Varying a nanobody against a Streptomyces peptidoglycan-binding protein

The starting design was a 125-residue nanobody set against the last helix of its target and a neighbouring helix and loop. The target was a peptidoglycan-binding protein from an unclassified Streptomyces, possibly just one domain of it. All structures and binding changes here were computed rather than measured.

Target sequence: MLSVGSRGPDVVDLQQRLQGIGLYTGAADGYFDVSLQTALRRYQTARNIPQEDGAYGPLTRVVLTAETG

Starting design: QVQLVESGGGSVQAGGSLRLSCVASGDTLSIIVMGWFRQAPGKEREGVAALKVSTGRTYYADSVKGRFTVSLDNAKNTVYLQMNSLKPEDTALYYCAALLRGSGRYRLLGNKLYWGQGTQVTVSA

Folding the sequences together gives this model.
Amino acid sequence: MLSVGSRGPDVVDLQQRLQGIGLYTGAADGYFDVSLQTALRRYQTARNIPQEDGAYGPLTRVVLTAETG
Amino acid sequence: QVQLVESGGGSVQAGGSLRLSCVASGDTLSIIVMGWFRQAPGKEREGVAALKVSTGRTYYADSVKGRFTVSLDNAKNTVYLQMNSLKPEDTALYYCAALLRGSGRYRLLGNKLYWGQGTQVTVSA
Repeated sequence: MLSVGSRGPDVVDLQQRLQGIGLYTGAADGYFDVSLQTALRRYQTARNIPQEDGAYGPLTRVVLTAETG
Repeated sequence: QVQLVESGGGSVQAGGSLRLSCVASGDTLSIIVMGWFRQAPGKEREGVAALKVSTGRTYYADSVKGRFTVSLDNAKNTVYLQMNSLKPEDTALYYCAALLRGSGRYRLLGNKLYWGQGTQVTVSA
């Protein structure tokens, strides 16, 4: 589970995937900040994902990875 | 709109196998991803496996890699989950899901995930 304050290569991957679909405009710097959280919430709402609100967990990861892969 | 109907759930002893099926009907030409998700008692729903229709690429949760295989029969609009080497921790309600391409000018925000009703898998020690 990645959330605000998380760091590392998994955060870079998330940032890049949300950049690719136009929902995240910040840097892919590997730091999970509030702007990334906001973009992730927009994705989850748009895709009718029922949980993980602003956090990147095992449900959202499979959906986003398959959509953007 | 799409309707998803899962089947193939049941009870099995640890080490056993099951094959789940999910038949899609309705707007099946708009489906871009089909996948399997599960929810164990008292836990949140998690992704198990998914397949991107355009490429055939598959994606798996780490906990099921090497044991589960997702596949698609496009002619039947049916996605399968072959579950081998089952463990008690695989016990859950398994949901089929389909991500449909949106229409109109909101395509980026218009894609939607539709859920089936679920099929129970119970793995005893």

Numbering runs sequentially along each chain, with no antibody scheme. The binder's framework residue F37 rested on target L59, V62 and V63, while its residues 44 to 47 met target Q51, P58 and L59. V33 in CDR1 and K52 and Y59 in CDR2 covered the target's end, from T65 to G69. CDR3 reached target I21, L23, R47 and E67. Each variant was made from the best design so far, the incumbent, and compared with it. Mutations always refer to the binder.

R57Y+Y59F+N111D was predicted to weaken binding. Y57 took over the patch at target T65, A66 and G69, as F59 moved toward target R61 and V62. In CDR3, N111 had hydrogen-bonded to target E67, whereas D111 put a negative charge beside that glutamate. Repulsion was a plausible cause, though not an isolated one.

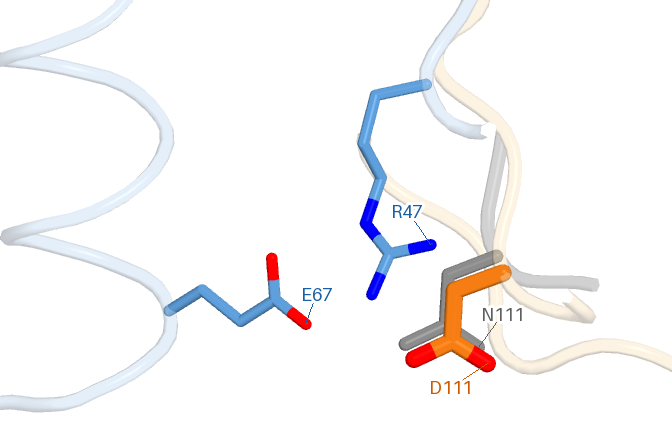
N111D near target R47 and E67, with the old side chain gray, the new one orange and target residues blue. Each close-up shows one of several predicted models, with close polar atoms joined by dashes; some don't hold up in repeat predictions, and the text doesn't count them.

In the L29F+V53T+Y106Q variant, the modelled interaction was about the same. These positions, one in each CDR, had no stable contact with the target before or after, which probably explains the tolerance. The starting design remained the incumbent.

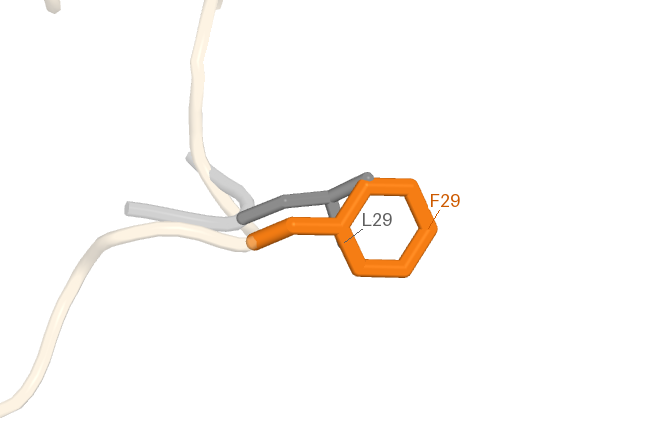
L29F, with no target residue close enough to draw.

I32G+V33I+K52S was predicted to strongly disfavor complex formation, and the variant could not be placed reliably on the target. I32 had made no lasting contact, V33 had touched target A66, and K52 had hydrogen-bonded to the backbone of target E67 and G69. Serine is probably too short for those bonds, but the CDR1 mutations may also have mattered.

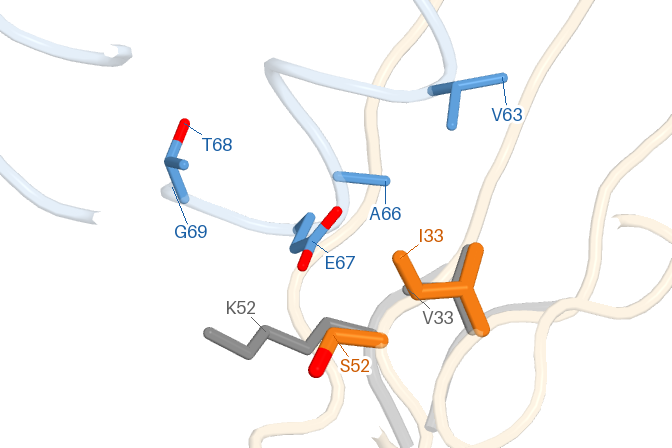
V33I and K52S with target V63, A66, E67, T68 and G69.

L99M, in CDR3, was expected to strengthen binding. Leucine had lain against target E67 alone, while methionine also reached target R47, and the binder's L113 gained contact with target V63. A longer, flexible chain may fit better against the carbon portions of these charged residues. This variant became the incumbent.

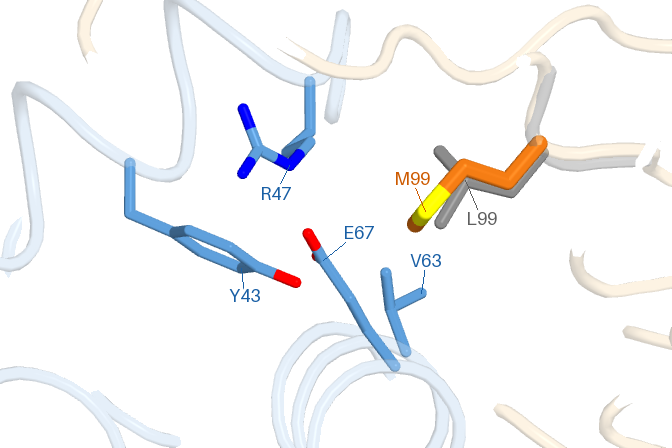
L99M with target Y43, R47, V63 and E67.

In the Y59A+R107Y variant, the computed interaction was roughly preserved. Alanine still touched target T65 and A66 but lost G69, and the binder's V33 and K52 settled against target E67. Position 107 made no stable contact either way. The aromatic ring at 59 therefore seemed dispensable, though neither mutation was kept.

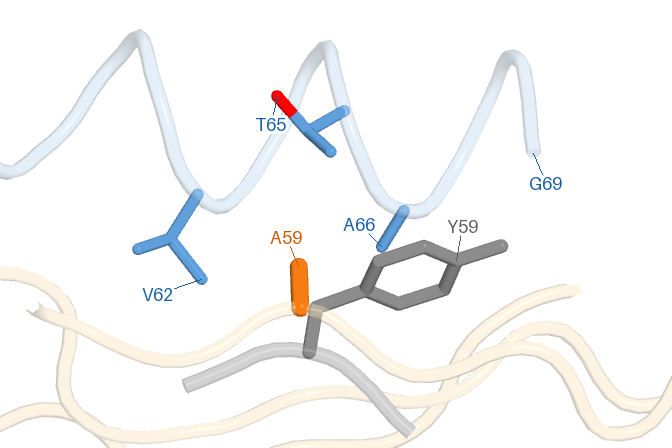
Y59A with target V62, T65, A66 and G69.

L108I was predicted to leave complex formation largely unaffected. In the incumbent, L108 no longer held a steady contact. Isoleucine met target I21 and made a backbone hydrogen bond to target R47, yet these additions brought no clear benefit, and the incumbent stood.

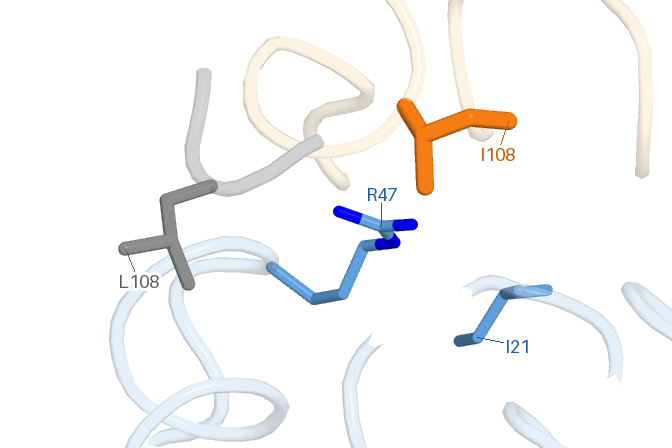
L108I with target I21 and R47, the old binder overlaid on the new pose.

K52V+L108W was expected to weaken binding greatly. Tryptophan reached target I21, R47 and E67, but valine merely touched target A66 and could not make the lysine's hydrogen bonds. Framework contacts with target Q51 and the contact of M99 with target R47 also vanished. Losing the lysine may have outweighed the added surface, or the bulky ring may itself have fitted poorly.

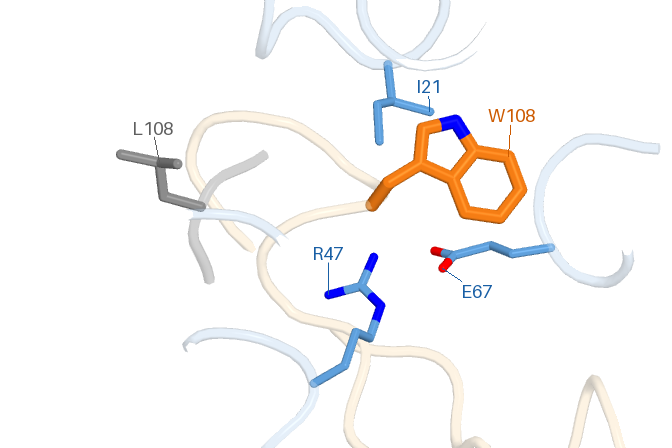
L108W with target I21, R47 and E67, the old binder overlaid on the new pose.

In the Y59V+L109H variant, the predicted interaction was strengthened. Valine kept target T65 and A66 and traded G69 for V62, suggesting a compact nonpolar fit against the helix. H109 only grazed target R47, where leucine had by then held no stable contact. Valine was the likelier contributor, although neither mutation was tested alone. Both entered the incumbent.

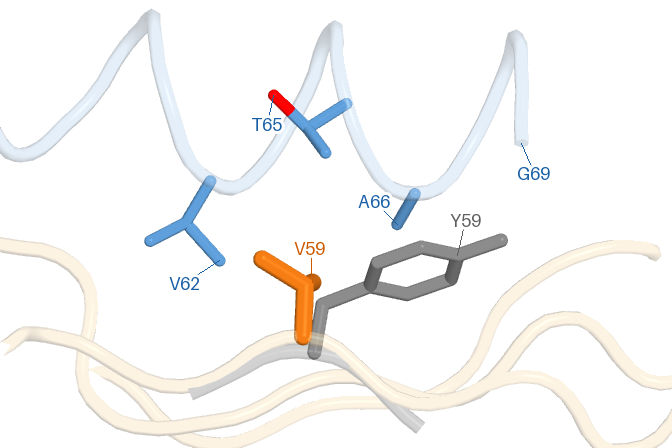
Y59V with target V62, T65, A66 and G69.

V59M was predicted to disfavor complex formation. Methionine touched the same target residues as valine, V62, T65 and A66, and CDR3 even gained contacts with target I21 and P50. The contacts did not explain the decline.

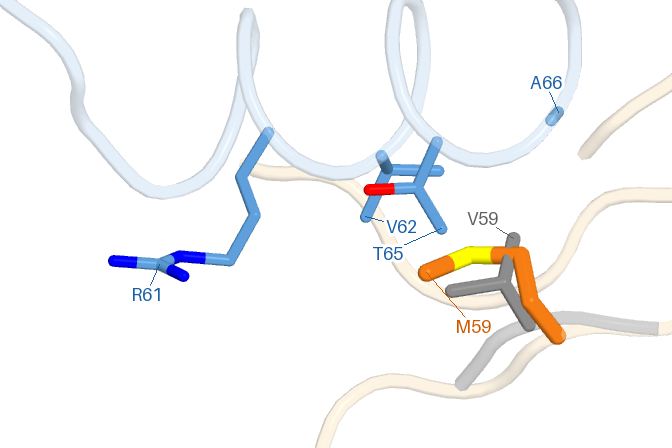
V59M with target R61, V62, T65 and A66.

V59N was expected to weaken binding sharply. Asparagine kept only target T65, and backbone hydrogen bonds from the binder's R45 and L113 were lost. A polar amide probably suited the nonpolar surface of target V62 and A66 poorly. Valine stayed.

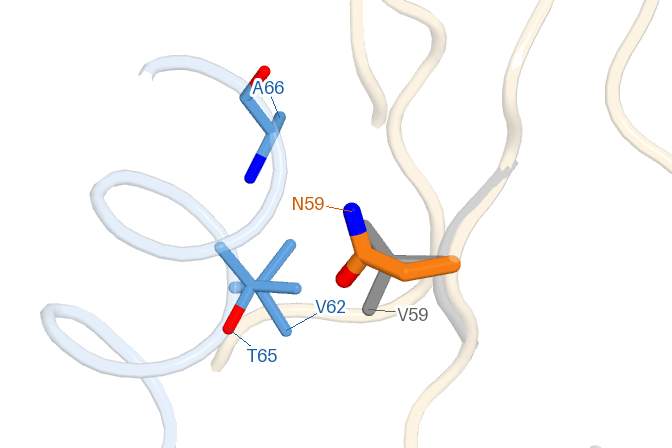
V59N with target V62, T65 and A66.

In the L108I+H109L+L113I variant, the modelled interaction was stronger. I108 turned a glancing contact into packing on target I21 and a backbone hydrogen bond to target R47. The restored L109 lay on target L23 and A46. I113 gave up backbone bonds to target R47 and N48 but nestled against R47 and V63. The framework's contacts with target Q51 and that of M99 with target R47 were lost. Better nonpolar packing across CDR3 may have compensated, and since L108I alone had been neutral earlier, the benefit may have needed its neighbours. All three were carried forward.

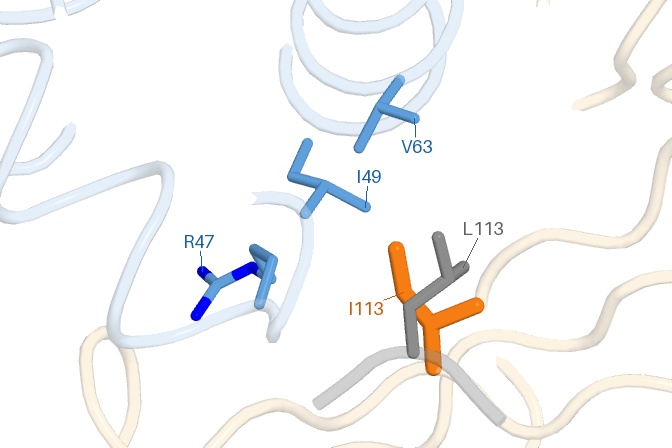
L113I with target R47, I49 and V63.

I108A+I113T was predicted to strongly disfavor complex formation. Alanine left target I21 for L23, and threonine exchanged packing on target R47 and V63 for a hydrogen bond to the R47 backbone. The binder's K52 also sat less closely on the target. One new polar bond apparently could not replace the lost nonpolar surface.

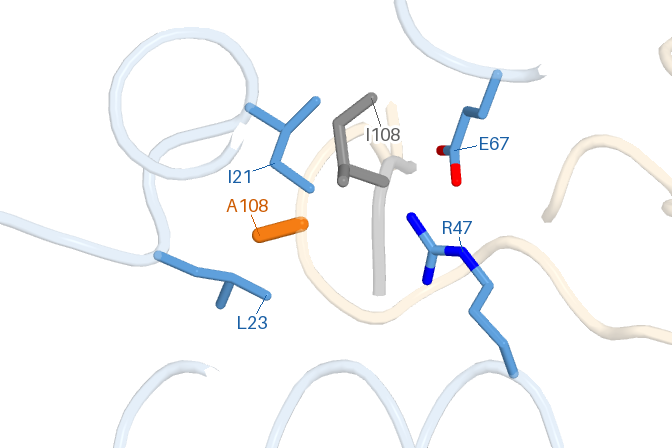
I108A with target I21, L23, R47 and E67.

R57S, in CDR2, was expected to leave binding essentially unchanged. Serine touched target G69 just as arginine had, so this position seemed to need neither length nor charge. The incumbent kept its arginine.

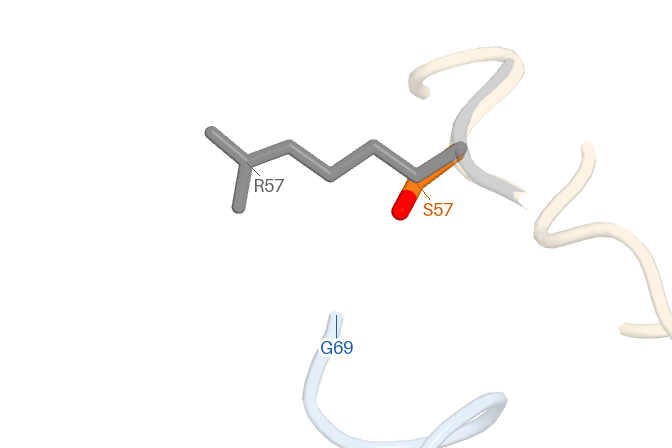
R57S with target G69.

In the V59L+I108F+I113L variant, the computed interaction was much weaker. L59 added target V62, F108 kept the isoleucine's contacts, and L113 held target V63 but lost R47. The binder's K52 and R57 both lost packing at the target's end. All three side chains stayed hydrophobic, which suggested that shape mattered too, though no single mutation could be blamed.

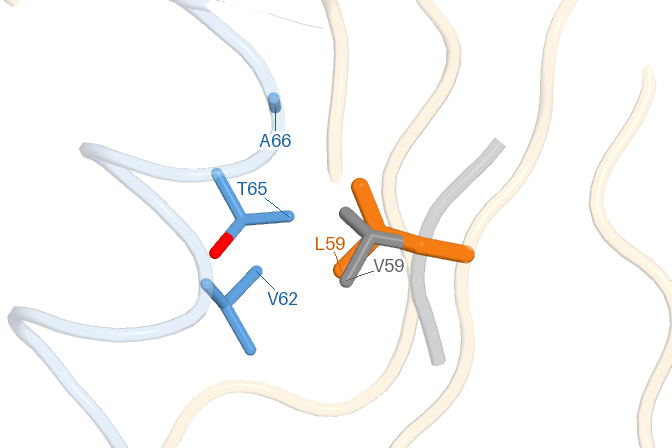
V59L with target V62, T65 and A66.

T55E+R57Y+N111D was predicted to disfavor complex formation heavily, and the binder adopted a different pose. E55 lost the threonine's faint contact with target G69, Y57 moved from target G69 to V62, and D111 lost the asparagine's hold on target R47 and E67. Adding acids near target E67 and the chain's end may have been repulsive. However, R57Y had accompanied N111D both times, so their effects could not be separated.

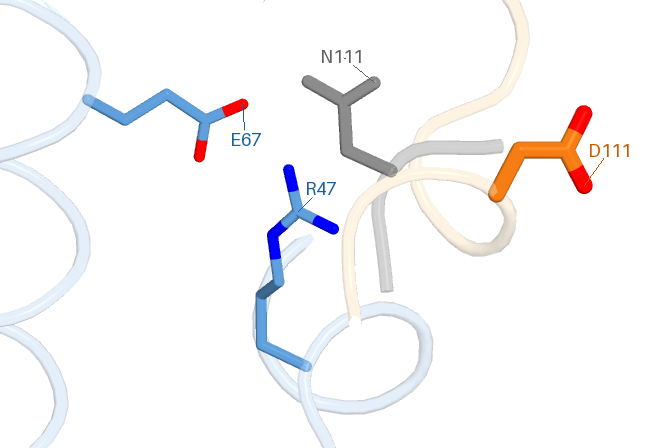
N111D with target R47 and E67.

K52S+N111S was expected to weaken binding severely, and no reliable pose emerged. K52 had hydrogen-bonded to the backbone of target E67 and G69, and N111 had linked target R47 and E67. Shortening both probably removed two polar anchors at once.

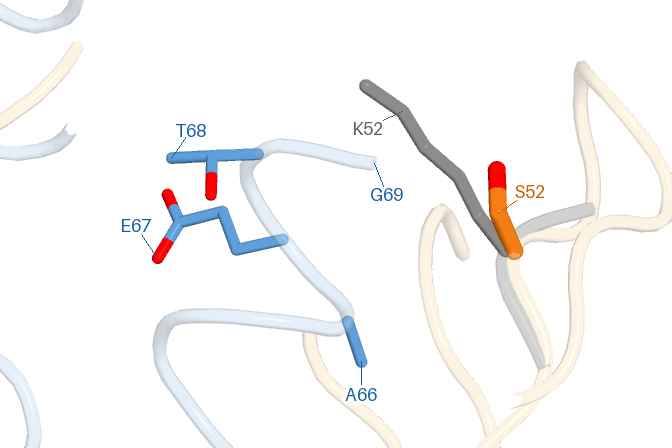
K52S with target A66, E67, T68 and G69, the variant overlaid on the earlier design's pose.

In the V33L+K52S+M99S variant, the predicted interaction was far weaker. L33 still touched target A66, and S99 replaced packing on target E67 with a hydrogen bond, but S52 only brushed target A66. The pose shifted, costing framework contacts with target P58 and V62. Again, new contacts did not rescue a variant lacking the lysine.

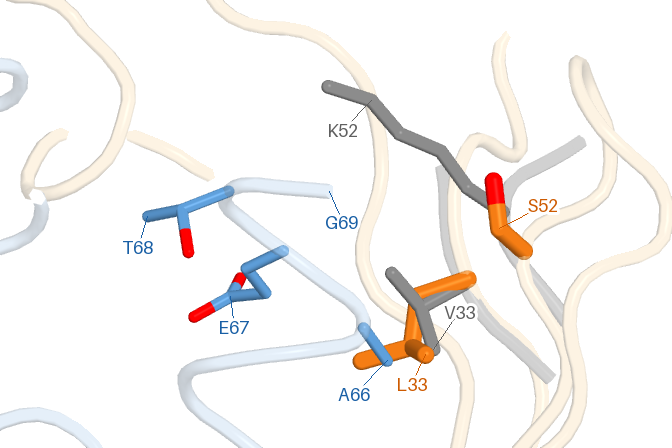
K52S and V33L with target A66, E67, T68 and G69.

K52Y was predicted to strongly disfavor complex formation and gave no dependable pose. As a lone mutation, it isolated the importance of position 52. Like serine and valine, tyrosine lacks the flexible, positively charged arm that probably suited the backbone oxygens of target E67 and G69.

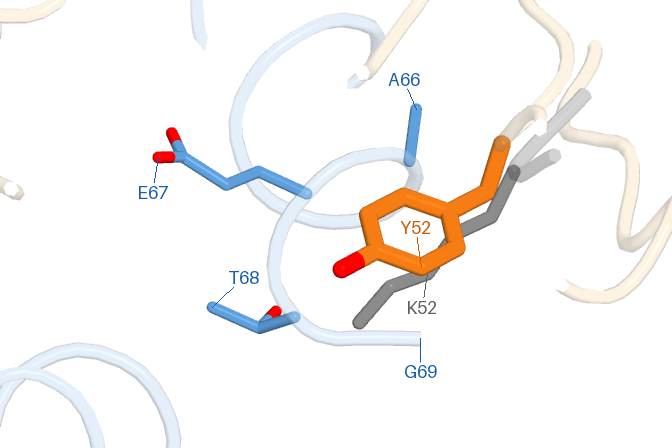
K52Y with target A66, E67, T68 and G69.

M99L+I113L was expected to weaken binding. L99 touched target E67 as methionine had, but L113 only skimmed target R47 and V63, and the binder's K52 lost packing on target G69. Returning to the two starting leucines thus seemed to loosen the fit, and the incumbent was retained.

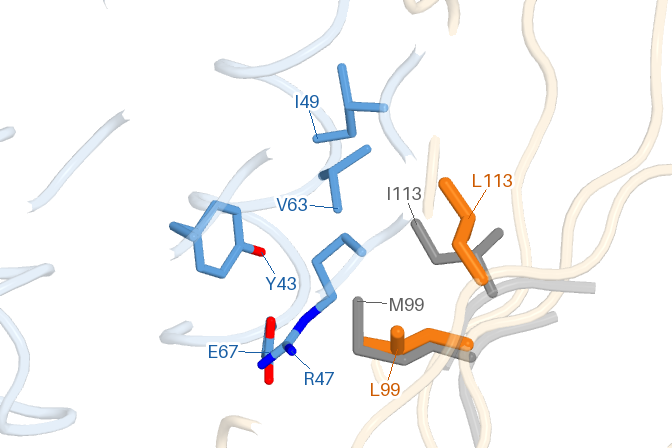
M99L and I113L with target Y43, R47, I49, V63 and E67.

The best design overall carried Y59V+L99M+L108I+L113I, with position 109 back at its original leucine. It was predicted to bind far better than the start, with a confidently modelled interface.

Final design: QVQLVESGGGSVQAGGSLRLSCVASGDTLSIIVMGWFRQAPGKEREGVAALKVSTGRTVYADSVKGRFTVSLDNAKNTVYLQMNSLKPEDTALYYCAAMLRGSGRYRILGNKIYWGQGTQVTVSA

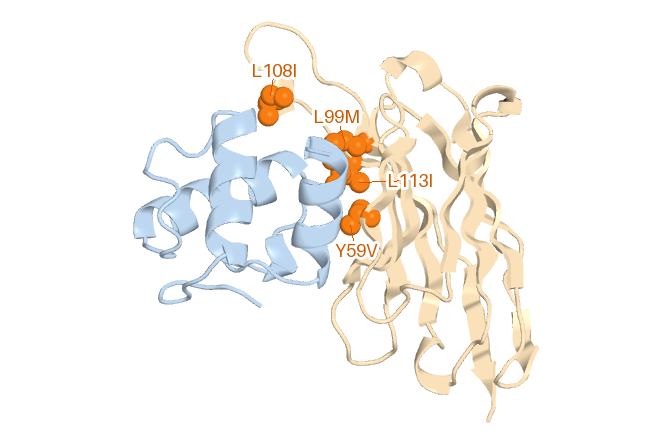
The final complex, with the target pale blue, the binder pale orange and side chains that differ from the start as orange spheres.

Against this target, the predictions favored lysine at binder position 52, bonded to the backbone of target E67 and G69. Every variant without it fared far worse. They also favored keeping the neutral, polar N111 between target R47 and E67, although it was never mutated alone. The binder's F37 on target L59, V62 and V63 and its G47 backbone bond to target P58 persisted in the final design but were not tested.

Around these anchors, the predictions favored nonpolar side chains of particular shapes: valine at 59 on target T65 and A66, methionine at 99 against target E67, and I108, L109 and I113 together across target I21, L23, A46, R47 and V63. Position 57 tolerated serine, and several positions without target contact changed with little effect. The predictions argued against asparagine or methionine at 59 and, less certainly, against new acids near target E67 and small residues at 108 and 113.